Researcher: The target is a cupin domain protein from Actinomycetota, possibly one domain of a longer chain.

Its sequence is: MSTARAIVAIDDPHIRVTTWTFEQAGDSTDPHRHEYDYVVIPVTGGTFTVIDAEGDTREMTQHAASPYRGTAGTDHDVVSSSEASVVFVEVELKG

The starting design, an 88-residue minibinder, is: MSSAEREIAELEERVEKLAQMPTAIAAFKAWAKQGSELGASLYARAYREAVRDYEELARDLRANGSPEARELLEEAKEIFERLERVYR

The two are predicted to dock like this:
Amino acid sequence: MSTARAIVAIDDPHIRVTTWTFEQAGDSTDPHRHEYDYVVIPVTGGTFTVIDAEGDTREMTQHAASPYRGTAGTDHDVVSSSEASVVFVEVELKG
Amino acid sequence: MSSAEREIAELEERVEKLAQMPTAIAAFKAWAKQGSELGASLYARAYREAVRDYEELARDLRANGSPEARELLEEAKEIFERLERVYR
Repeated sequence: MSTARAIVAIDDPHIRVTTWTFEQAGDSTDPHRHEYDYVVIPVTGGTFTVIDAEGDTREMTQHAASPYRGTAGTDHDVVSSSEASVVFVEVELKG
Repeated sequence: MSSAEREIAELEERVEKLAQMPTAIAAFKAWAKQGSELGASLYARAYREAVRDYEELARDLRANGSPEARELLEEAKEIFERLERVYR
């Protein structure tokens, strides 16, 4: 099991911007709970297995340059199932 | 860890943070092209912050002057060139 690399690019009272890199299939965010609403902006696109707090799984496909929203309170582990490297940018909206 | 080693480690972290800005700016640019006002705002803001952060970082790296800082300065310059290319 490998952890995806998260590097914070911007962090201020209103937003936090994090770049996530998954080098290979099986890399994961590890389980985490989102404190804030957020937006994900896929850079590469890729496929993931998303594991919720109950342990239930679902498949997710990201498409490059196709953003989507997430909600505060989401509690999950996001695991790449892509053989190629995957990158996305996450923008947390602190209000 | 010595005071000199702590200073270099802090400068390395700033270079690593700067290294994320081309990717972030490219993402915001793409989002802005889709009509997002938030994307456009983040695109402009991320650029302004990256320029300011680069200028401060380059100044501090020159002032340090060690071999390690000189290597980091070359890395930061390369990152900034990528940032400028993406922003255009």

What is the site like?

Modeller: It is a largely hydrophobic face of beta strands, including target Ile7, Ile10, Val17, Ile41, Val89 and Val91, with polar Asp12 and Thr19 and a loop bearing Ala65 and Pro67. The binder covers it with helix 1 and part of helix 2. All structures here are computed, so every effect on binding is a prediction rather than a measurement.

Researcher: What does E49R do to the binder?

Modeller: It is expected to enhance affinity, and this mutant becomes the incumbent, the design that subsequent swaps are made on and compared with. The contacts don't explain the gain: on helix 2, both Glu49 and Arg49 only graze target Ile10, and binder Lys17 loosens against target Ala9. A positive charge may suit the nearby target Asp11.

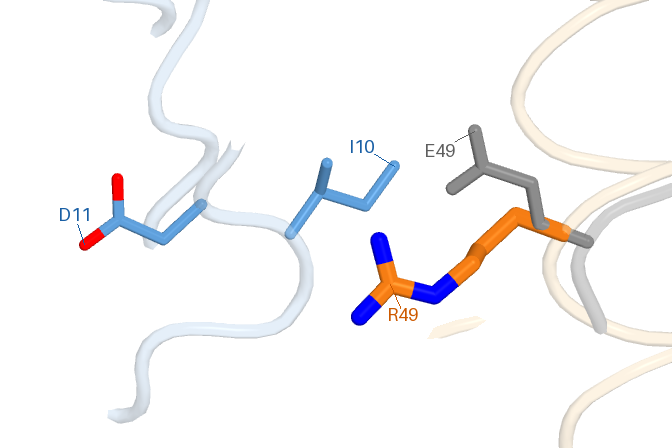
E49R beside target Ile10 and Asp11, with the old side chain gray, the new one orange and target residues blue. In every panel, a dashed line is a polar contact in that particular model; the discussion ignores those that don't recur across predictions.

Researcher: And E16K, on helix 1?

Modeller: That swap is expected to reduce affinity, so Glu16 stays. Glutamate and lysine both rest against target Ile7, leaving no clear cause in the contacts, though the reversed charge may matter.

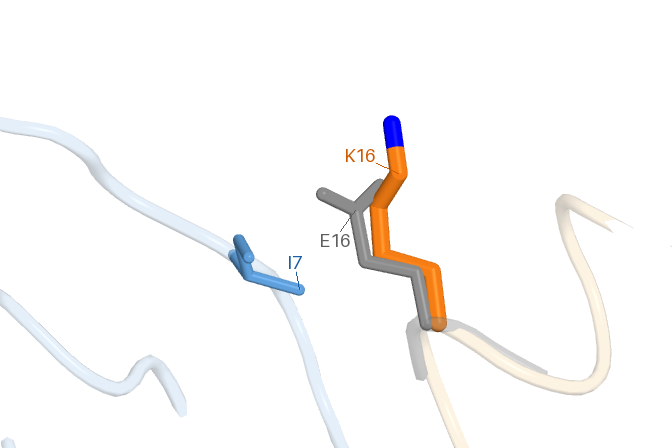
E16K beside target Ile7.

Researcher: How does Q34V fare?

Modeller: A large reduction in affinity is expected. Binder Gln34, on helix 1, hydrogen-bonds to the backbone of target Ala65. Valine's side chain cannot, and meets target Pro67 instead. Elsewhere, binder Phe28 loses target Val89, binder Arg45 loses target Ile15, and binder Leu42 trades target Val91 for Ile15.

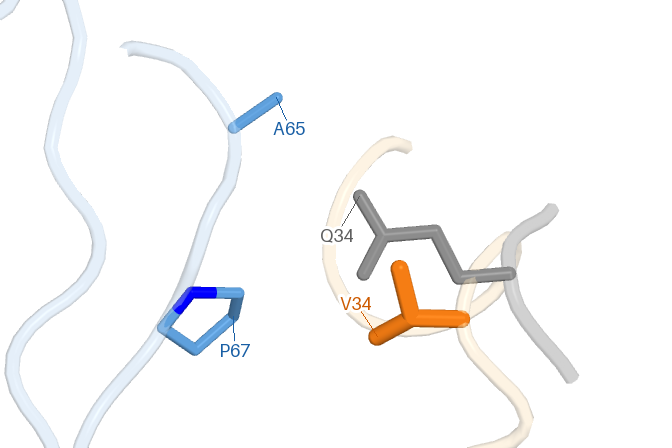
Q34V beside target Ala65 and Pro67.

Researcher: What about Q20H?

Modeller: It is expected to reduce affinity sharply. Gln20, on helix 1, lies against target Ile7 and Thr19, whereas histidine keeps only Ile7. A rigid ring may fit this spot less well than glutamine's flexible chain.

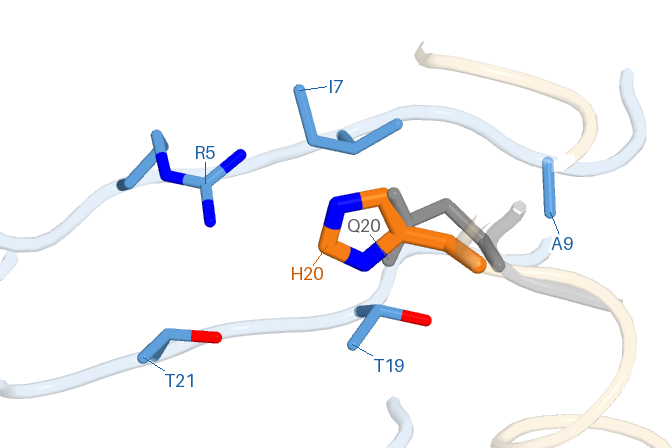
Q20H among target Ile7, Ala9 and Thr19.

Researcher: What happens with K17W+A27I?

Modeller: Affinity is expected to fall steeply. In the incumbent's helix 1, Lys17 skims target Ile7, Val8 and Ala9, while Ala27 nestles against target Ile41 and Val89. The mutant cannot be placed reliably on the target. Crowding is plausible, but either swap could be responsible.

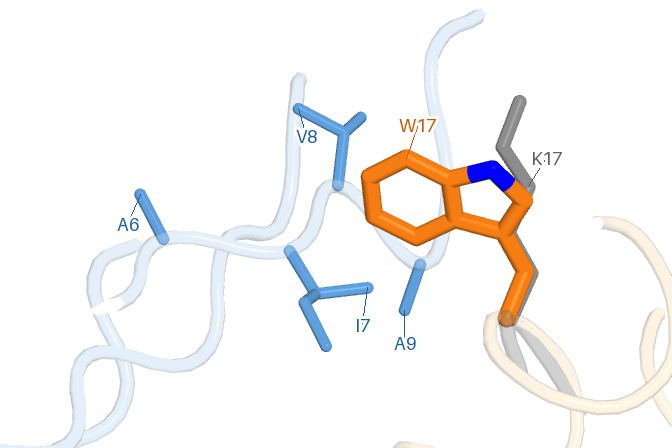
K17W, overlaid on the incumbent's pose, near target Ile7, Val8 and Ala9.

Researcher: And A27W+W31L?

Modeller: This pair is expected to reduce affinity greatly, and its binding arrangement is uncertain. Tryptophan may overfill the space Ala27 occupies, while leucine may cover less of target Val39, Ile41 and Pro67 than helix 1's Trp31 does. Their effects can't be separated.

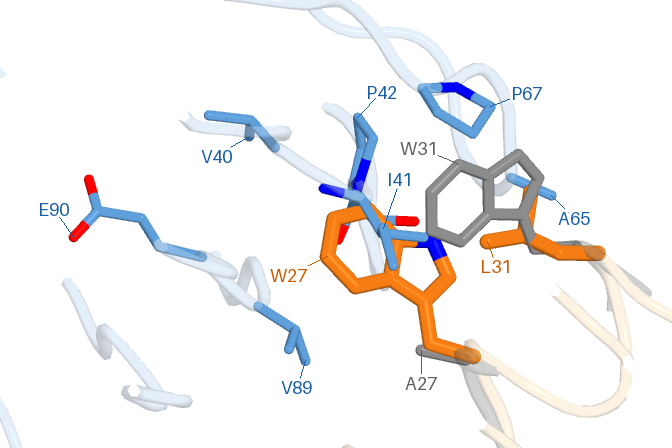
A27W+W31L, overlaid on the incumbent's pose, near target Ile41, Pro67 and Val89.

Researcher: What does Q34A give?

Modeller: An expected reduction in affinity. Alanine gives up the hydrogen bond to target Ala65 and makes no lasting contact, while binder Phe28, Leu42 and Arg45 lose the same partners as with valine. Together, the two mutants suggest that this bond helps seat the wider interface.

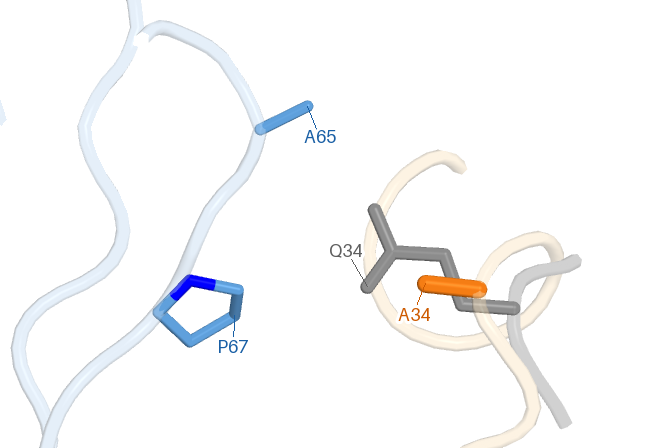
Q34A beside target Ala65 and Pro67.

Researcher: How about Q20N?

Modeller: It is expected to reduce affinity substantially. No dependable bound structure emerges for this mutant. Asparagine keeps the amide but is one methylene shorter, so it may lack glutamine's reach across target Ile7 and Thr19.

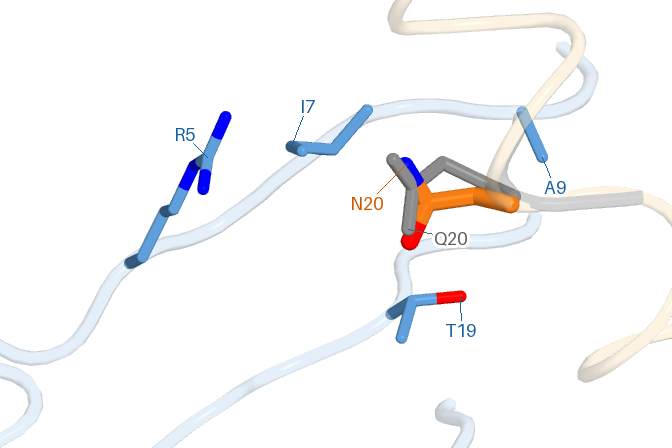
Q20N among target Ile7, Ala9 and Thr19.

Researcher: And K17T+M21R?

Modeller: A large drop in affinity is expected here too. Met21, on helix 1, leans on target Ile10, and arginine would bring a charge to that hydrophobic contact. Threonine at binder position 17 also favors helices less than lysine does. With the mutant's placement unresolved, both explanations are conjecture.

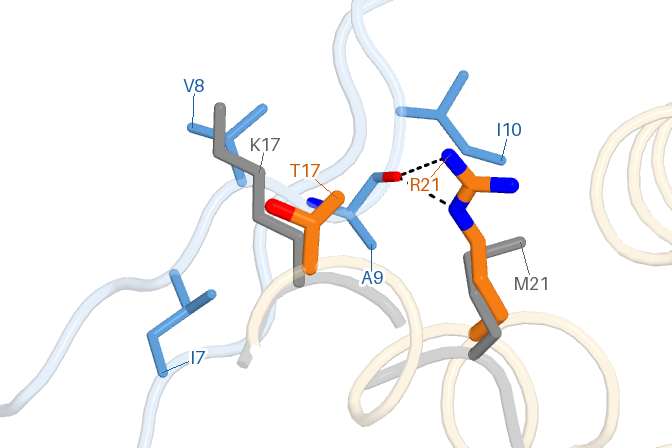
K17T+M21R along target Ile7, Val8, Ala9 and Ile10.

Researcher: What comes of A24I?

Modeller: The swap is expected to enhance affinity, and it joins E49R in the incumbent. Ala24, on helix 1, hardly reaches target Val17 and Val89. Isoleucine settles against both and against Thr19, probably filling spare hydrophobic space. Binder Gln20 also gains target Ala9, though binder Phe28 loses Val89.

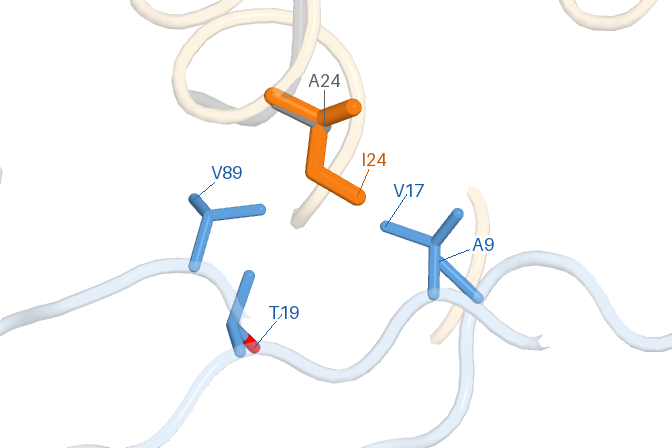
A24I facing target Val17, Thr19 and Val89.

Researcher: How does E16W+I24V compare?

Modeller: It is expected to reduce affinity, so the incumbent stands. Binder Trp16 keeps target Ile7 and adds Arg5, while binder Val24 keeps target Val17 but loses Thr19 and Val89. This mutant alone can't show which swap is costly.

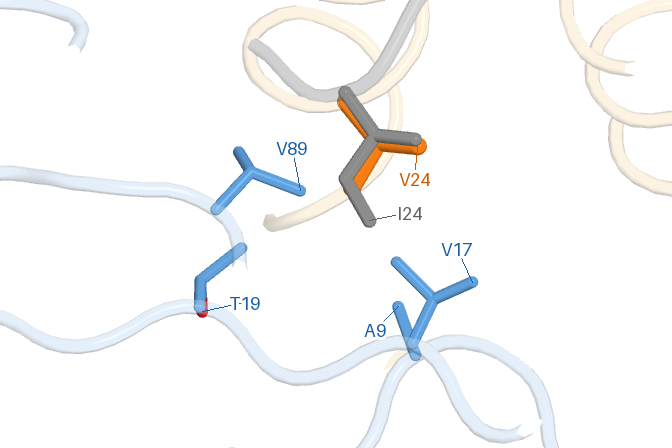
I24V facing target Val17, Thr19 and Val89.

Researcher: What about Q20F+F28D?

Modeller: Expected affinity is greatly reduced, and the mutant finds no convincing position on the target. In this incumbent, Gln20 hydrogen-bonds to target Thr19, which phenylalanine's side chain cannot do. Phe28, on helix 1, covers target Val17, Ile41 and Val91, where aspartate would put a charge against hydrocarbon. Either could contribute.

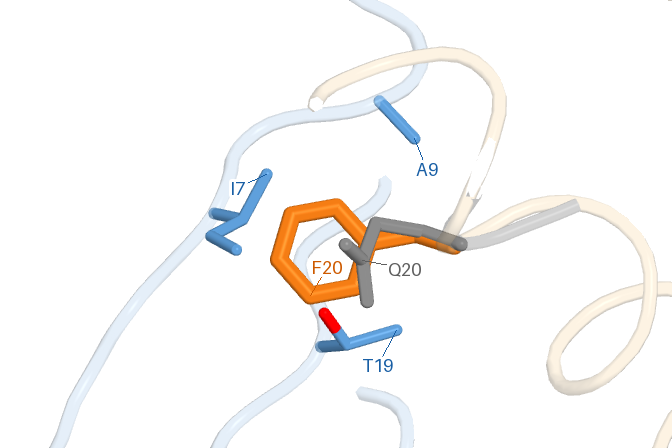
Q20F, overlaid on the incumbent's pose, near target Ile7, Ala9 and Thr19.

Researcher: And R45Y+L83V?

Modeller: Together they are expected to enhance affinity, and both enter the incumbent. On helix 2, Arg45 forms a salt bridge with target Asp12. Tyrosine hydrogen-bonds to that aspartate and also lies against target Ile10 and Ile15, while binder Phe28 regains target Val89. Neither leucine nor valine at position 83, on helix 3, holds a target contact. Tyrosine is thus the likelier contributor, although no mutant isolates it.

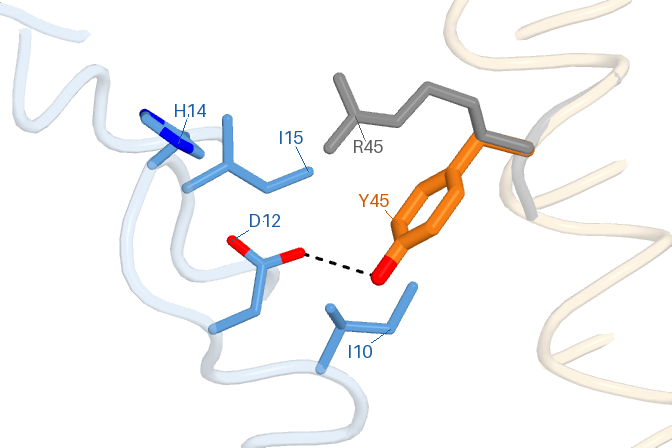
R45Y beside target Ile10, Asp12 and Ile15.

Researcher: What does R6E+E13D do?

Modeller: It is expected to leave affinity about unchanged, and is not carried forward. Neither helix 1 position engages the target steadily before or after, which fits that result.

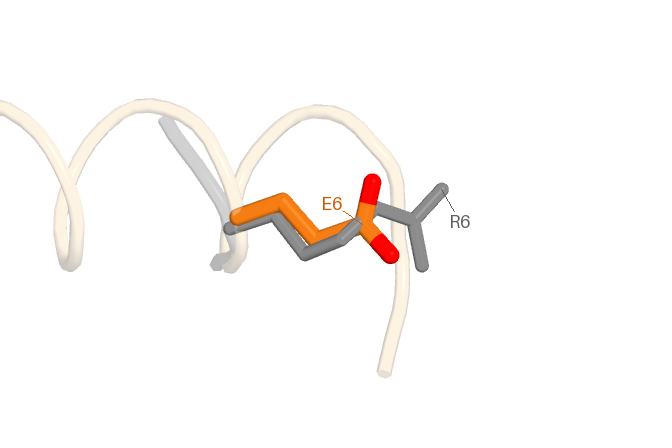
R6E, with no target residue close enough to be drawn.

Researcher: How does Q20L fare?

Modeller: Leucine is expected to reduce affinity. Like glutamine, it touches target Ile7, Ala9 and Thr19, but binder Met21 loses target Ile10 and binder Ala27 loses target Val89. Its branched shape may disturb how the helix sits, even with its own partners intact.

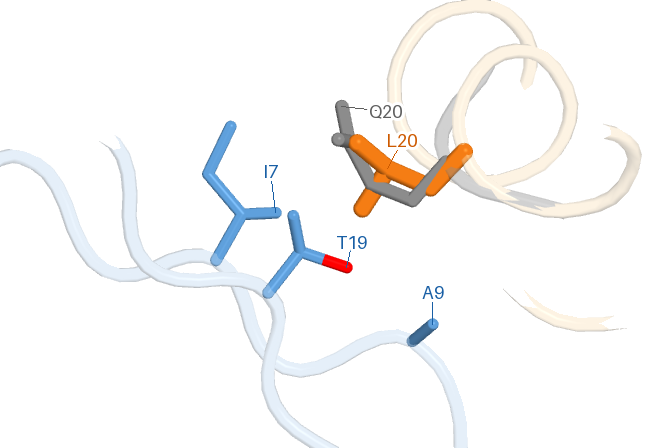
Q20L among target Ile7, Ala9 and Thr19.

Researcher: And I24V alone?

Modeller: Little change in affinity is expected, so Ile24 stays. In this incumbent, isoleucine contacts target Val17 and Val89, and valine reaches both as well. That points toward Trp16 as the liability in E16W+I24V, though the incumbent differs between the two comparisons.

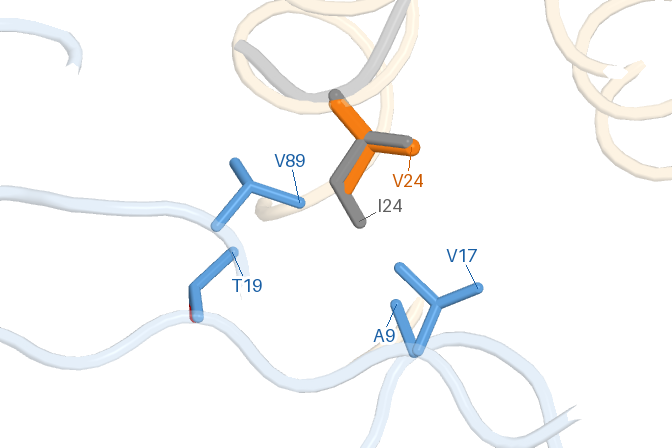
I24V beside target Val17, Thr19 and Val89.

Researcher: What about Q20Y?

Modeller: This mutant is expected to reduce affinity. Tyrosine keeps target Ile7 and Thr19 and adds a hydrogen bond to target Arg5, but it loses Ala9, and binder Glu16 parts from Ile7. The new bond apparently doesn't repay the cost of accommodating the ring.

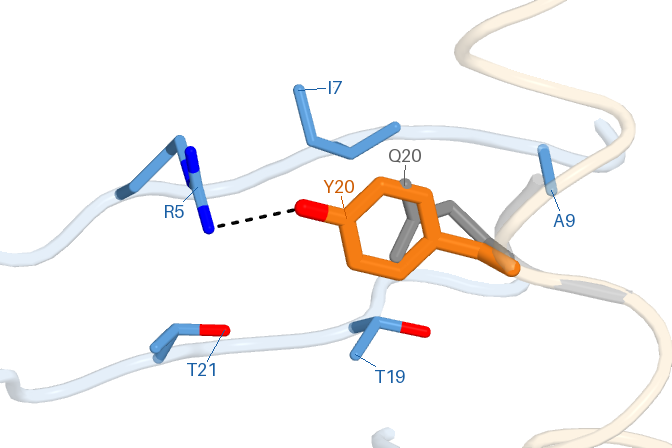
Q20Y among target Arg5, Ile7, Ala9 and Thr19.

Researcher: What happens with F28Y?

Modeller: A severe reduction in affinity is expected. Binder Phe28 sits among target Val17, Ile41, Val89 and Val91, whereas the mutant has no trustworthy placement. Those nonpolar side chains offer a hydroxyl no partner, so burying one is probably costly, as burying aspartate would be.

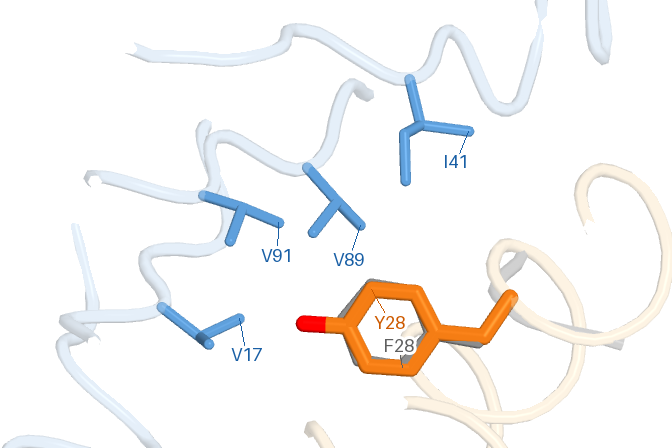
F28Y among target Val17, Ile41, Val89 and Val91.

Researcher: And W31F?

Modeller: Affinity is expected to stay about the same, and the incumbent keeps Trp31. Phenylalanine loses target Val39 but retains Ile41 and Pro67, suggesting that a smaller aromatic ring covers enough of this patch.

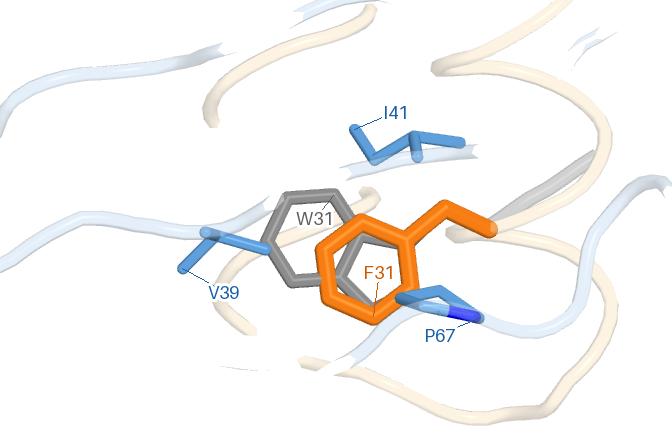
W31F beside target Val39, Ile41 and Pro67.

Researcher: Which design is best overall?

Modeller: The one carrying A24I+R45Y+E49R+L83V. It is expected to enhance affinity greatly over the start, and its interface is predicted with confidence.

Its sequence is: MSSAEREIAELEERVEKLAQMPTIIAAFKAWAKQGSELGASLYAYAYRRAVRDYEELARDLRANGSPEARELLEEAKEIFERVERVYR

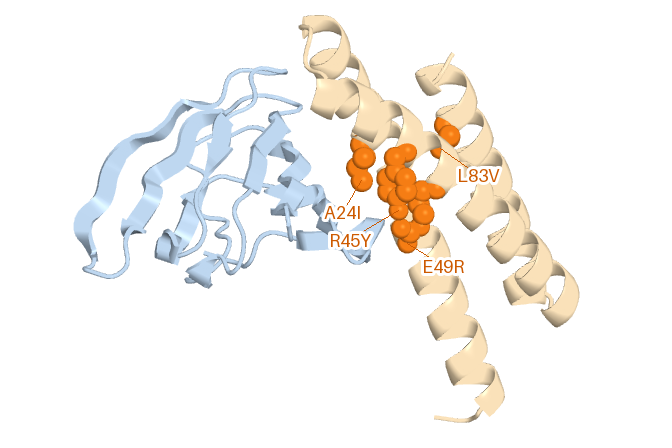
The final complex, with the target pale blue, the binder pale orange and side chains that differ from the start as orange spheres.

Researcher: So what does this target want from a binder?

Modeller: The predictions favor a hydrophobic stripe on binder helix 1: isoleucine or valine at 24, phenylalanine at 28, and tryptophan or phenylalanine at 31. Met21 and a small Ala27 belong to that stripe too, though the evidence for keeping them comes from paired swaps. Glutamines flank it, with Gln20 spanning target Ile7, Ala9 and Thr19, and Gln34 bonding to the backbone of target Ala65.

On helix 2, they favor Arg49 and, tentatively, Tyr45, whose ring and hydroxyl suit the target's mix of isoleucines and aspartate. They weigh against polar groups at binder position 28, lysine at 16, small nonpolar residues at 34, and shorter, branched or ring-bearing replacements for Gln20.